A phenylalanine on a loop marks the binding site on NrdI, the class Ib ribonucleoside-diphosphate reductase assembly flavoprotein from Bacilli. An arginine shares that loop, and another loop supplies a second phenylalanine.

The target sequence: MIAFASRTGNVRYIISKLGLPNIEISQGLVVNQPFLLFTYTDGLGQTPNIVEQFLLHNSQLCKGVIASGNSNFGQAVFCKPANTISEKYNIPIVRKIELRGFQSDYDAIIEFYNKVIGLVGV

The starting minibinder, 86 residues long: NKKQKNEDVLQQAIGLMDFFDEYGEKYAKLLFDFGYNQFLKLVKRGYLSPEVLKDFKKYAKENISKNVVESAKKVVRLILKKYLGV

Here is the predicted structure of the unmutated complex.
């Protein structure tokens, strides 16, 4: 399963393109199965508050982090939430995505998902 | 293939316009630079010909308006129409 946070349409587009089981993060959400986190980049590389709060209660089953961002603010802040989360919770960075991504990004996410999460009902 | 490359270009342009809507007031002076740089990345990745950068500058000059966000989005849409036919 992919647990995601989106502020614009960019993450929602990517989620729809992946076609994998997913849930949007809301206040108080609890996930009781292995998942990948998909976050957006806030401001100048900040992790969104809703994502920080979610991970306080759900980090144990998080198996990887995906982030969408915009490199126009510089590489030091591009998808920085992925680095911050990976370092804090000792989880792998699956992919850093420019805006809505490219087909190679979707392929890489699906490959990681199948290897680490596995296909439910396949 | 060409259809997949065109879809990738279209989605990058839509994502760029969403970024303009979100950050356009805060970064109004930089929006055309941000747009130009995004198309430059597509050119460097082989998705679009370098001629797109000349067209970007031309459309930006021709479509100056008080509403910088809508002007920047219009330039992106003009490029999509010329290069992708959408």
């Amino acid at each position: 399963m992919i647990a995601f946070a989106s502020r614009t349409g960019n993450v929602r587009y990517i989620i729809s393109k992946l076609g994998l089981p997913n849930i949007e993060i809301s206040q108080g959400l609890v996930v009781n199965q292995p998942f990948l986190l998909f976050t957006y980049t806030d401001g100048l590389g900040q992790t969104p508050n809703i994502v920080e709060q979610f991970l306080l209660h759900n980090s144990q089953l998080c198996k990887g982090v995906i982030a969408s961002g915009n490199s126009n603010f510089g590489q030091a802040v591009f998808c920085k939430p992925a680095n911050t989360i990976s370092e804090k919770y000792n989880i792998p960075i699956v992919r850093k995505i420019e805006l809505r991504g490219f087909q190679s990004d979707y392929d890489a996410i699906i490959e990681f998902y199948n290897k680490v999460i596995g296909l439910v009902g396949v | 293939n060409k259809k997949q490359k065109n879809e990738d270009v279209l989605q990058q342009a839509i994502g760029l316009m969403d970024f303009f809507d979100e950050y356009g007031e805060k970064y109004a002076k930089l929006l055309f630079d941000f747009g130009y740089n995004q198309f430059l990345k597509l050119v460097k990745r082989g998705y679009l010909s370098p001629e797109v950068l000349k067209d970007f500058k031309k459309y930006a000059k021709e479509n100056i308006s008080k509403n910088v966000v809508e002007s920047a989005k219009k330039v992106v849409r003009l490029i999509l129409k010329k290069y992708l036919g959408v």

All structures and outcomes here are computed predictions, with no experiment to confirm them. Each variant is compared with the template, the best design so far, which changes only when a variant beats it. Substitutions lie in the binder's first helix unless noted.

Say we change Glu22 to Asp and Gln38 to Lys. Glu22 touches target Thr8 and forms a salt bridge with Arg7, while Gln38 hydrogen-bonds to target Glu98. Gain, loss, or no real change in binding?

A predicted loss. Asp22 keeps the same partners, and Lys38 makes a salt bridge to target Glu98, bonds to Asn70 and rests against Leu99. These plausible contacts do not explain the loss.

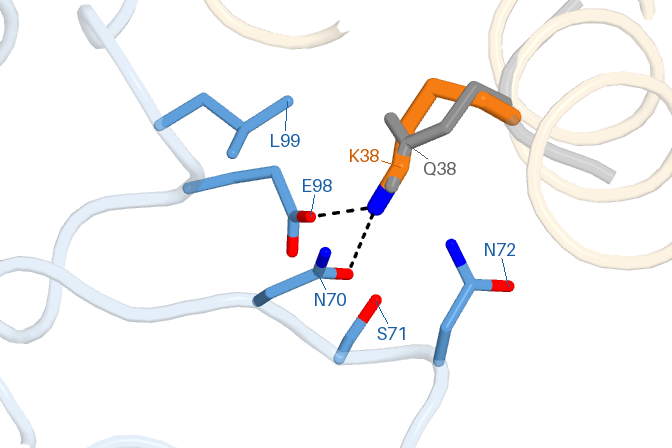
Gln38 to Lys near target Asn70, Glu98 and Leu99, with the old side chain gray, the new one orange and target residues blue. These views use one predicted model apiece and draw its polar contacts as dashes; the text follows the consensus of the predictions, so the two can differ.

Binder Asp8 and Arg45 both lie against target Phe102. How do Asp8 to Leu and Arg45 to Ala together alter the interaction?

The modelled interaction is diminished. Leu8 only grazes the target around Phe102, Ala45 has no lasting contact, and binder Gln4 stops packing against target Gln103. Thinner coverage of this patch may be the cause.

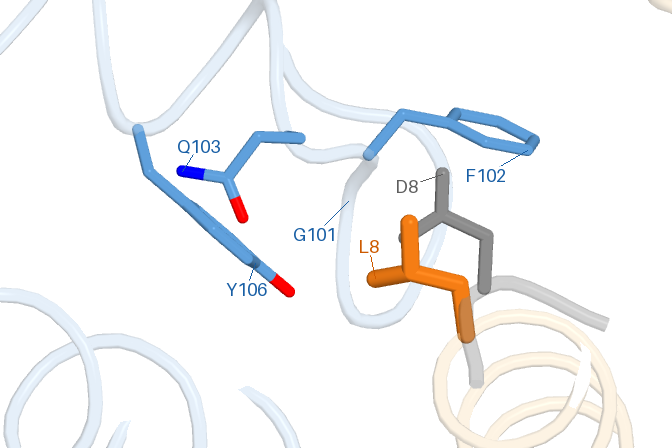
Asp8 to Leu beside target Gly101, Phe102, Gln103 and Tyr106.

Judge the variant with Gly15 to Glu and Tyr23 to Phe. Gly15 brushes target Asn10, Leu99 and Arg100, and Tyr23 hydrogen-bonds to target Arg7. Does binding drop?

Yes, predicted binding drops sharply, and the binder can no longer be placed reliably. Crowding at position 15 or loss of the tyrosine hydroxyl could be responsible.

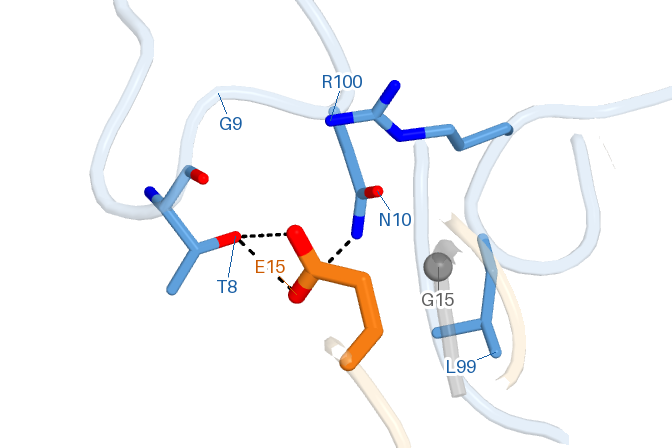
Gly15 to Glu among target Thr8, Asn10, Leu99 and Arg100.

Say we make Gly15 to Glu alone, at that same close approach to the target. Gain, loss, or no real change?

A large predicted loss, again without a dependable binding position. This substitution is enough to do the damage. Glycine probably lets the helix sit close to the target, where a long, charged side chain has no room.

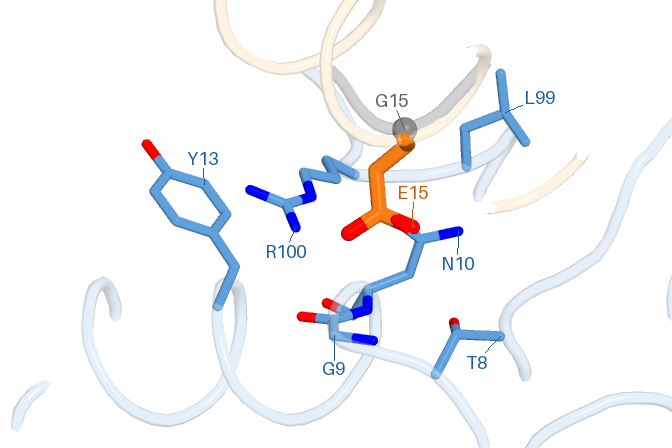
Gly15 to Glu, with the variant laid onto the template's pose, near target Asn10, Tyr13, Leu99 and Arg100.

Binder Tyr27 rests on target Phe73. How does Tyr27 to Val alter the interaction?

It is greatly diminished in the prediction, and the arrangement of the complex becomes uncertain. Valine is probably too short to replace the aromatic contact, and its branched shape also suits helices less well.

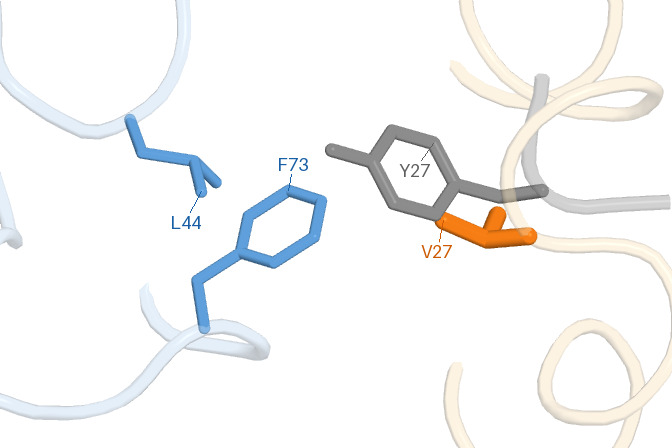
Tyr27 to Val with target Leu44 and Phe73.

Judge Gln12 to Arg. The glutamine hydrogen-bonds to the target backbone at Glu98 and Gly101 and leans on Phe102. Does binding drop?

Yes, it is expected to fall steeply, and no trustworthy placement emerges. Glutamine's amide both donates and accepts hydrogen bonds. Arginine's longer side chain only donates, so it probably cannot match this stretch of backbone.

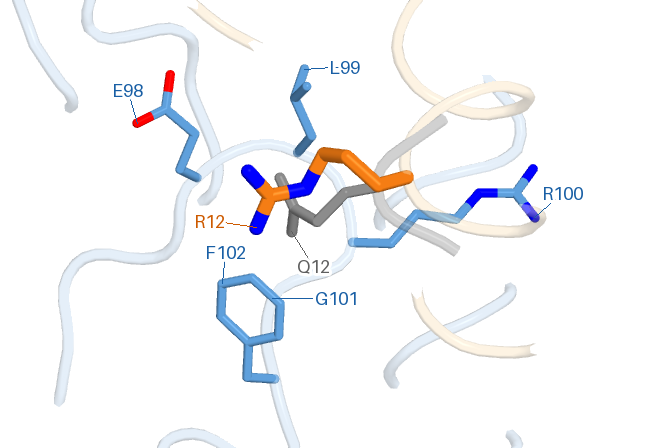
Gln12 to Arg beside target residues Glu98 through Phe102.

Say we engineer Arg45 to Asn, shortening a side chain that touches target Phe102. Gain, loss, or no real change?

No real change is predicted. Asn45 has no persistent partner, so the arginine's contact seems dispensable. This casts suspicion on Asp8 to Leu in the earlier pair, without proving it responsible.

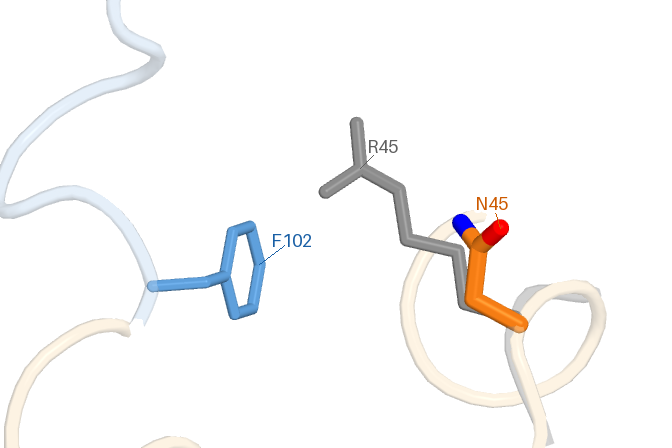
Arg45 to Asn with target Phe102.

Binder Phe34 sits against target Asn72 and Phe73. What does Phe34 to Gln do to the interaction?

It leaves the computed interaction about the same. Gln34 still touches both residues and adds hydrogen bonds to target Asn70 and Asn72. Binder Lys41 also bonds to Asn72, while binder Gln4 loses its packing with target Gln103. The polar gains may offset the missing ring.

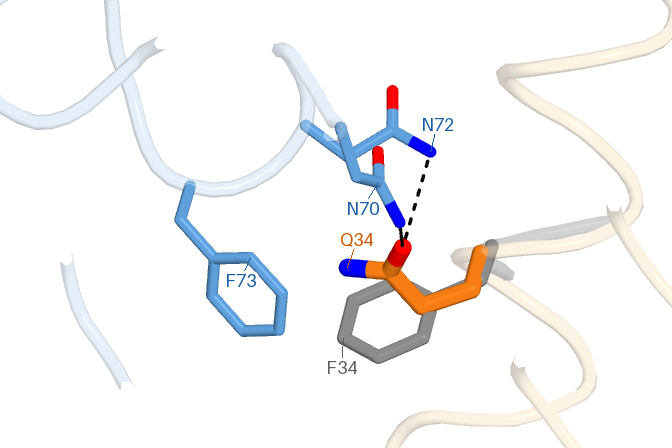
Phe34 to Gln beside target Asn70, Asn72 and Phe73.

Judge Phe19 to Met, which replaces a ring lying against target Asn70 and Phe73. Does binding drop?

No, predicted binding climbs, and this variant becomes the template. Met19 keeps the Asn70 contact, and binder Tyr23 now meets Phe73. Binder Gln4 and Glu22 lose their packing against target Gln103 and Arg7, respectively. A flexible methionine may let neighboring side chains settle better than a rigid ring does.

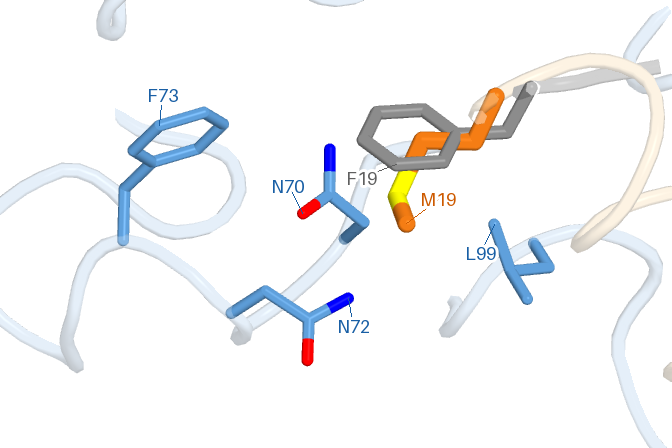
Phe19 to Met among target Asn70, Asn72, Phe73 and Leu99.

Say we combine Tyr27 to Asp with Tyr47 to Arg. Tyr27 contacts target Phe73, and Tyr47, in a binder loop, contacts target Phe102. Gain, loss, or no real change?

A modelled loss. Asp27 makes no stable contact and Arg47 only skims Phe102. New hydrogen bonds, from binder Gln12 to the target's Arg100 backbone and binder Gln38 to target Asn72, apparently cannot repay the lost packing on the phenylalanines.

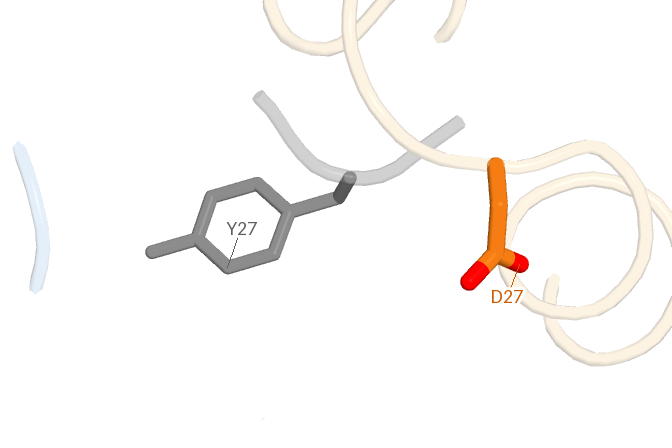
Tyr27 to Asp, with the old binder laid onto the new pose and no target residue near enough to draw.

How does Tyr47 to Leu, at that same loop contact with target Phe102, alter the interaction?

The predicted interaction is essentially unaltered. Leu47 still lies against Phe102, and binder Gln12 adds a bond to the target's Arg100 backbone. An aromatic ring seems unnecessary here.

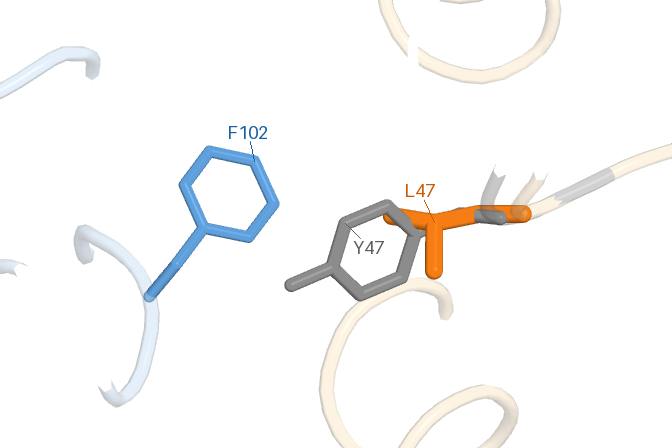
Tyr47 to Leu with target Phe102.

Judge Tyr23 to Met. In the current template, the tyrosine hydrogen-bonds to the backbone of target Gly43 and touches Phe73. Does binding drop?

Yes, it drops in the prediction. Met23 retains the Phe73 contact but loses the Gly43 bond. Binder Gln12 gains the bond to target Arg100, and binder Glu22 regains packing with target Arg7, but tyrosine's pairing of ring and hydroxyl appears to be worth more.

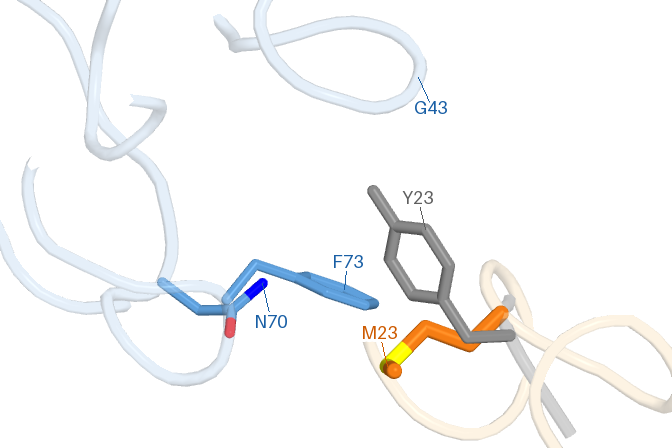
Tyr23 to Met near target Gly43, Asn70 and Phe73.

Say we make Glu22 to Asn, removing the charge that pairs with target Arg7. Gain, loss, or no real change?

No real change in computed binding. Asn22 scarcely reaches Arg7, so the salt bridge seems to contribute little, perhaps because pairing the charges only just repays the cost of taking them from water.

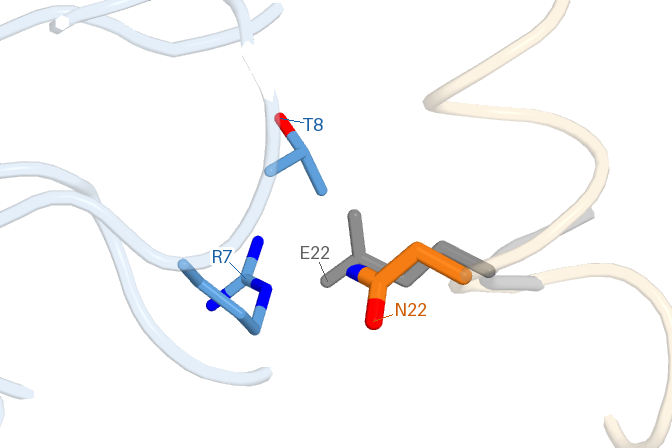
Glu22 to Asn beside target Arg7 and Thr8.

The template's loop still presents Tyr47 to target Phe102. How does Tyr47 to Lys alter the interaction?

It is expected to stay much the same. Lys47 rests on the ring, probably through its hydrocarbon stem, and binder Gln12 again bonds to the target's Arg100 backbone. Quite different side chains seem able to supply this contact.

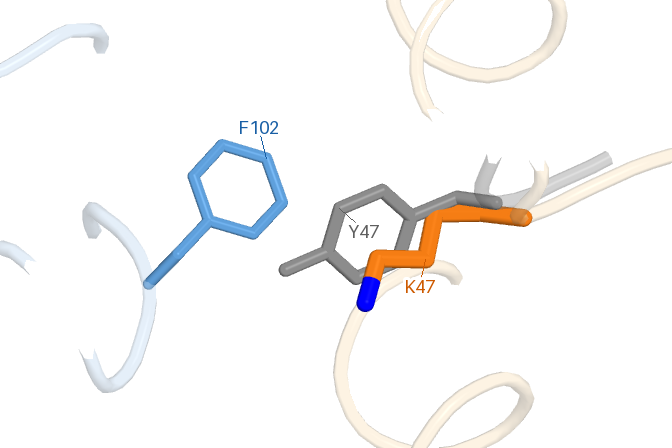
Tyr47 to Lys with target Phe102.

Judge Asp8 to Glu together with Glu22 to Gln. Asp8 touches target Phe102, and Glu22 pairs with target Arg7. Does binding drop?

No, modelled binding climbs, and both substitutions join Met19 in the template. Glu8 keeps the Phe102 contact and hydrogen-bonds to the backbone of target Gln103. Gln22 lies along Arg7 and bonds to the backbone of target Thr41. Binder Gln12 adds its bond to target Arg100, while binder Asp18 and Met19 settle against target Thr8 and Leu99, respectively. Better reach to the backbone is a likely reason, though neither substitution can be credited alone.

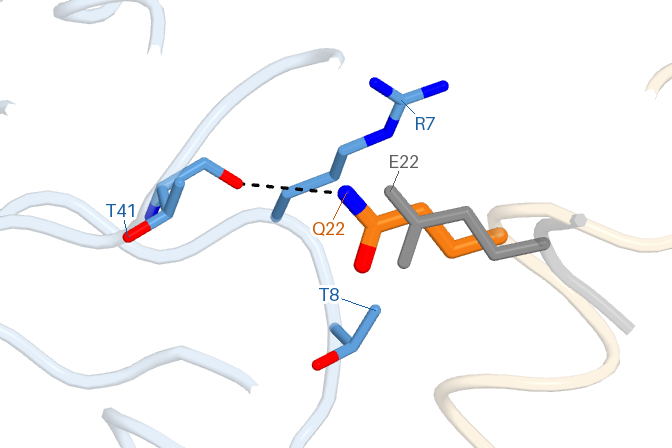
Glu22 to Gln near target Arg7, Thr8 and Thr41.

Say we introduce Asp18 to Tyr and Tyr23 to His. Asp18 touches target Thr8 and forms a salt bridge with Arg100, while Tyr23 engages target Gly43 and Phe73. Gain, loss, or no real change?

A large predicted loss. Tyr18 still touches Thr8 and His23 still touches Phe73, but the salt bridge and the Gly43 bond disappear. So do the bonds from binder Gln12 to target Arg100 and binder Gln22 to target Thr41. Added bulk at 18 and shorter reach at 23 may together unseat the helix.

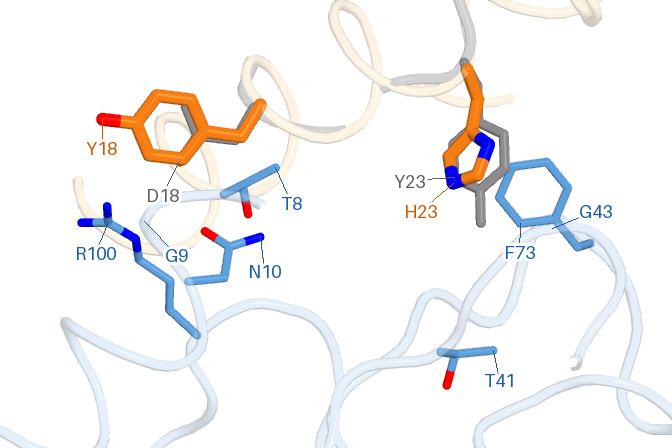
Asp18 to Tyr and Tyr23 to His among target Thr8, Thr41, Gly43, Phe73 and Arg100.

Val69, in the binder's third helix, has no regular contact with the target. How does Val69 to Thr alter the interaction?

The computed interaction is effectively unchanged. Thr69 finds no partner either, and a similarly shaped residue away from the interface presumably disturbs little.

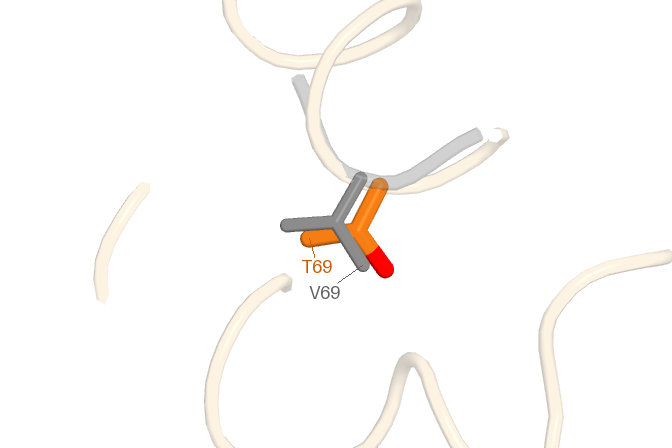
Val69 to Thr, with no target residue close enough to show.

Judge Gln12 to Phe together with Arg45 to Trp. Gln12 hydrogen-bonds to the target backbone at Glu98, Arg100 and Gly101, and both it and Arg45 touch target Phe102. Does binding drop?

Yes, predicted binding drops a long way. Phe12 lies against target Glu98, Leu99 and Phe102, and Trp45 keeps the Phe102 contact, but the glutamine's hydrogen bonds are gone. Binder Gln11 and Gln38 also lose their packing against target Arg100 and Leu99, respectively. A ring probably cannot stand in for the amide at 12, which fits the result with arginine there, though the tryptophan may share the blame.

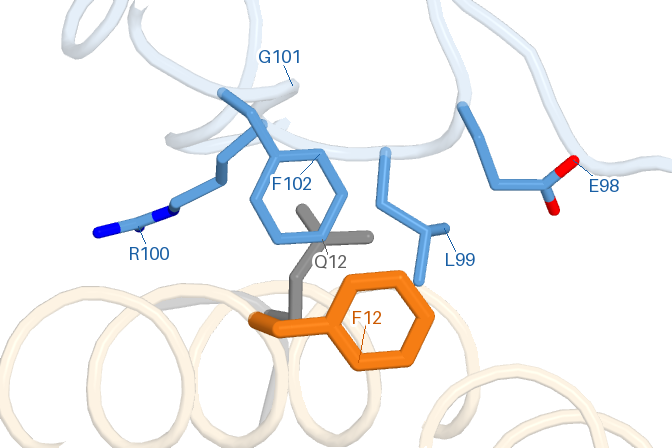
Gln12 to Phe beside target residues Glu98 through Phe102.

Say we engineer Asp18 to Thr, replacing the acid that touches target Thr8 and pairs with Arg100. Gain, loss, or no real change?

No real change is predicted. Thr18 hydrogen-bonds to target Asn10 instead, while binder Gln22 loses its bond to target Thr41. A small polar residue seems sufficient, so the missing salt bridge alone is unlikely to explain the result with Tyr18 and His23.

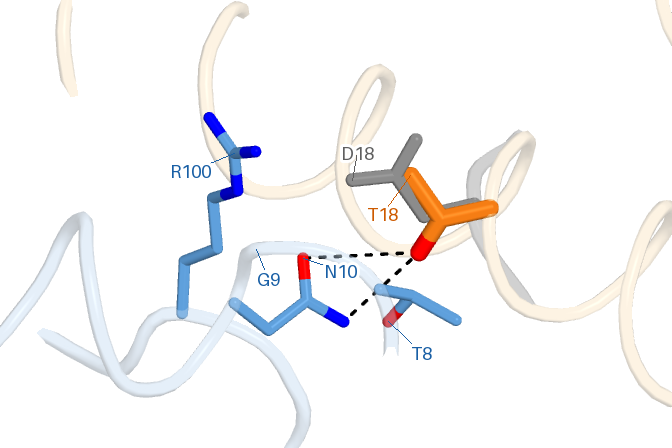
Asp18 to Thr beside target Thr8, Gly9, Asn10 and Arg100.

The best design carries Asp8 to Glu, Phe19 to Met and Glu22 to Gln. It fares far better than the starting design in the predictions, and its interface is modelled with confidence.

Its sequence: NKKQKNEEVLQQAIGLMDMFDQYGEKYAKLLFDFGYNQFLKLVKRGYLSPEVLKDFKKYAKENISKNVVESAKKVVRLILKKYLGV

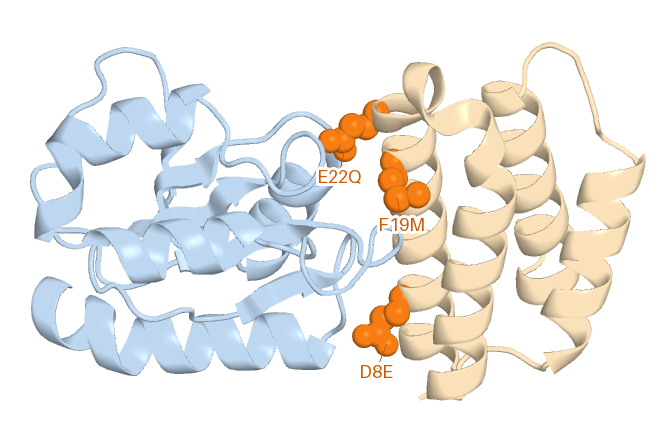
The whole final complex, with the target pale blue, the binder pale orange and the side chains that differ from the start as orange spheres.

The predictions favor a helix that lies close to the target's loops and hydrogen-bonds to their backbone. Binder Gln12 appears central, fitting its amide to the target stretch from Glu98 to Gly101, while binder Gly15 seems to allow the close approach. Binder Tyr23 and Tyr27 cover target Phe73, with Tyr23 also bonding to target Gly43, and flexible methionine is preferred to phenylalanine at binder position 19. Glu8 and Gln22, favored as a pair, extend the backbone bonding to target Gln103 and Thr41.

There is more freedom at binder positions 34, 45 and 47, and the salt bridge at either 18 or 22 can be given up for a suitable neutral polar residue. The predictions argue against glutamate at 15, arginine and probably phenylalanine at 12, valine at 27 and methionine at 23, and more broadly against crowding the close approach or stripping the tyrosines from target Phe73.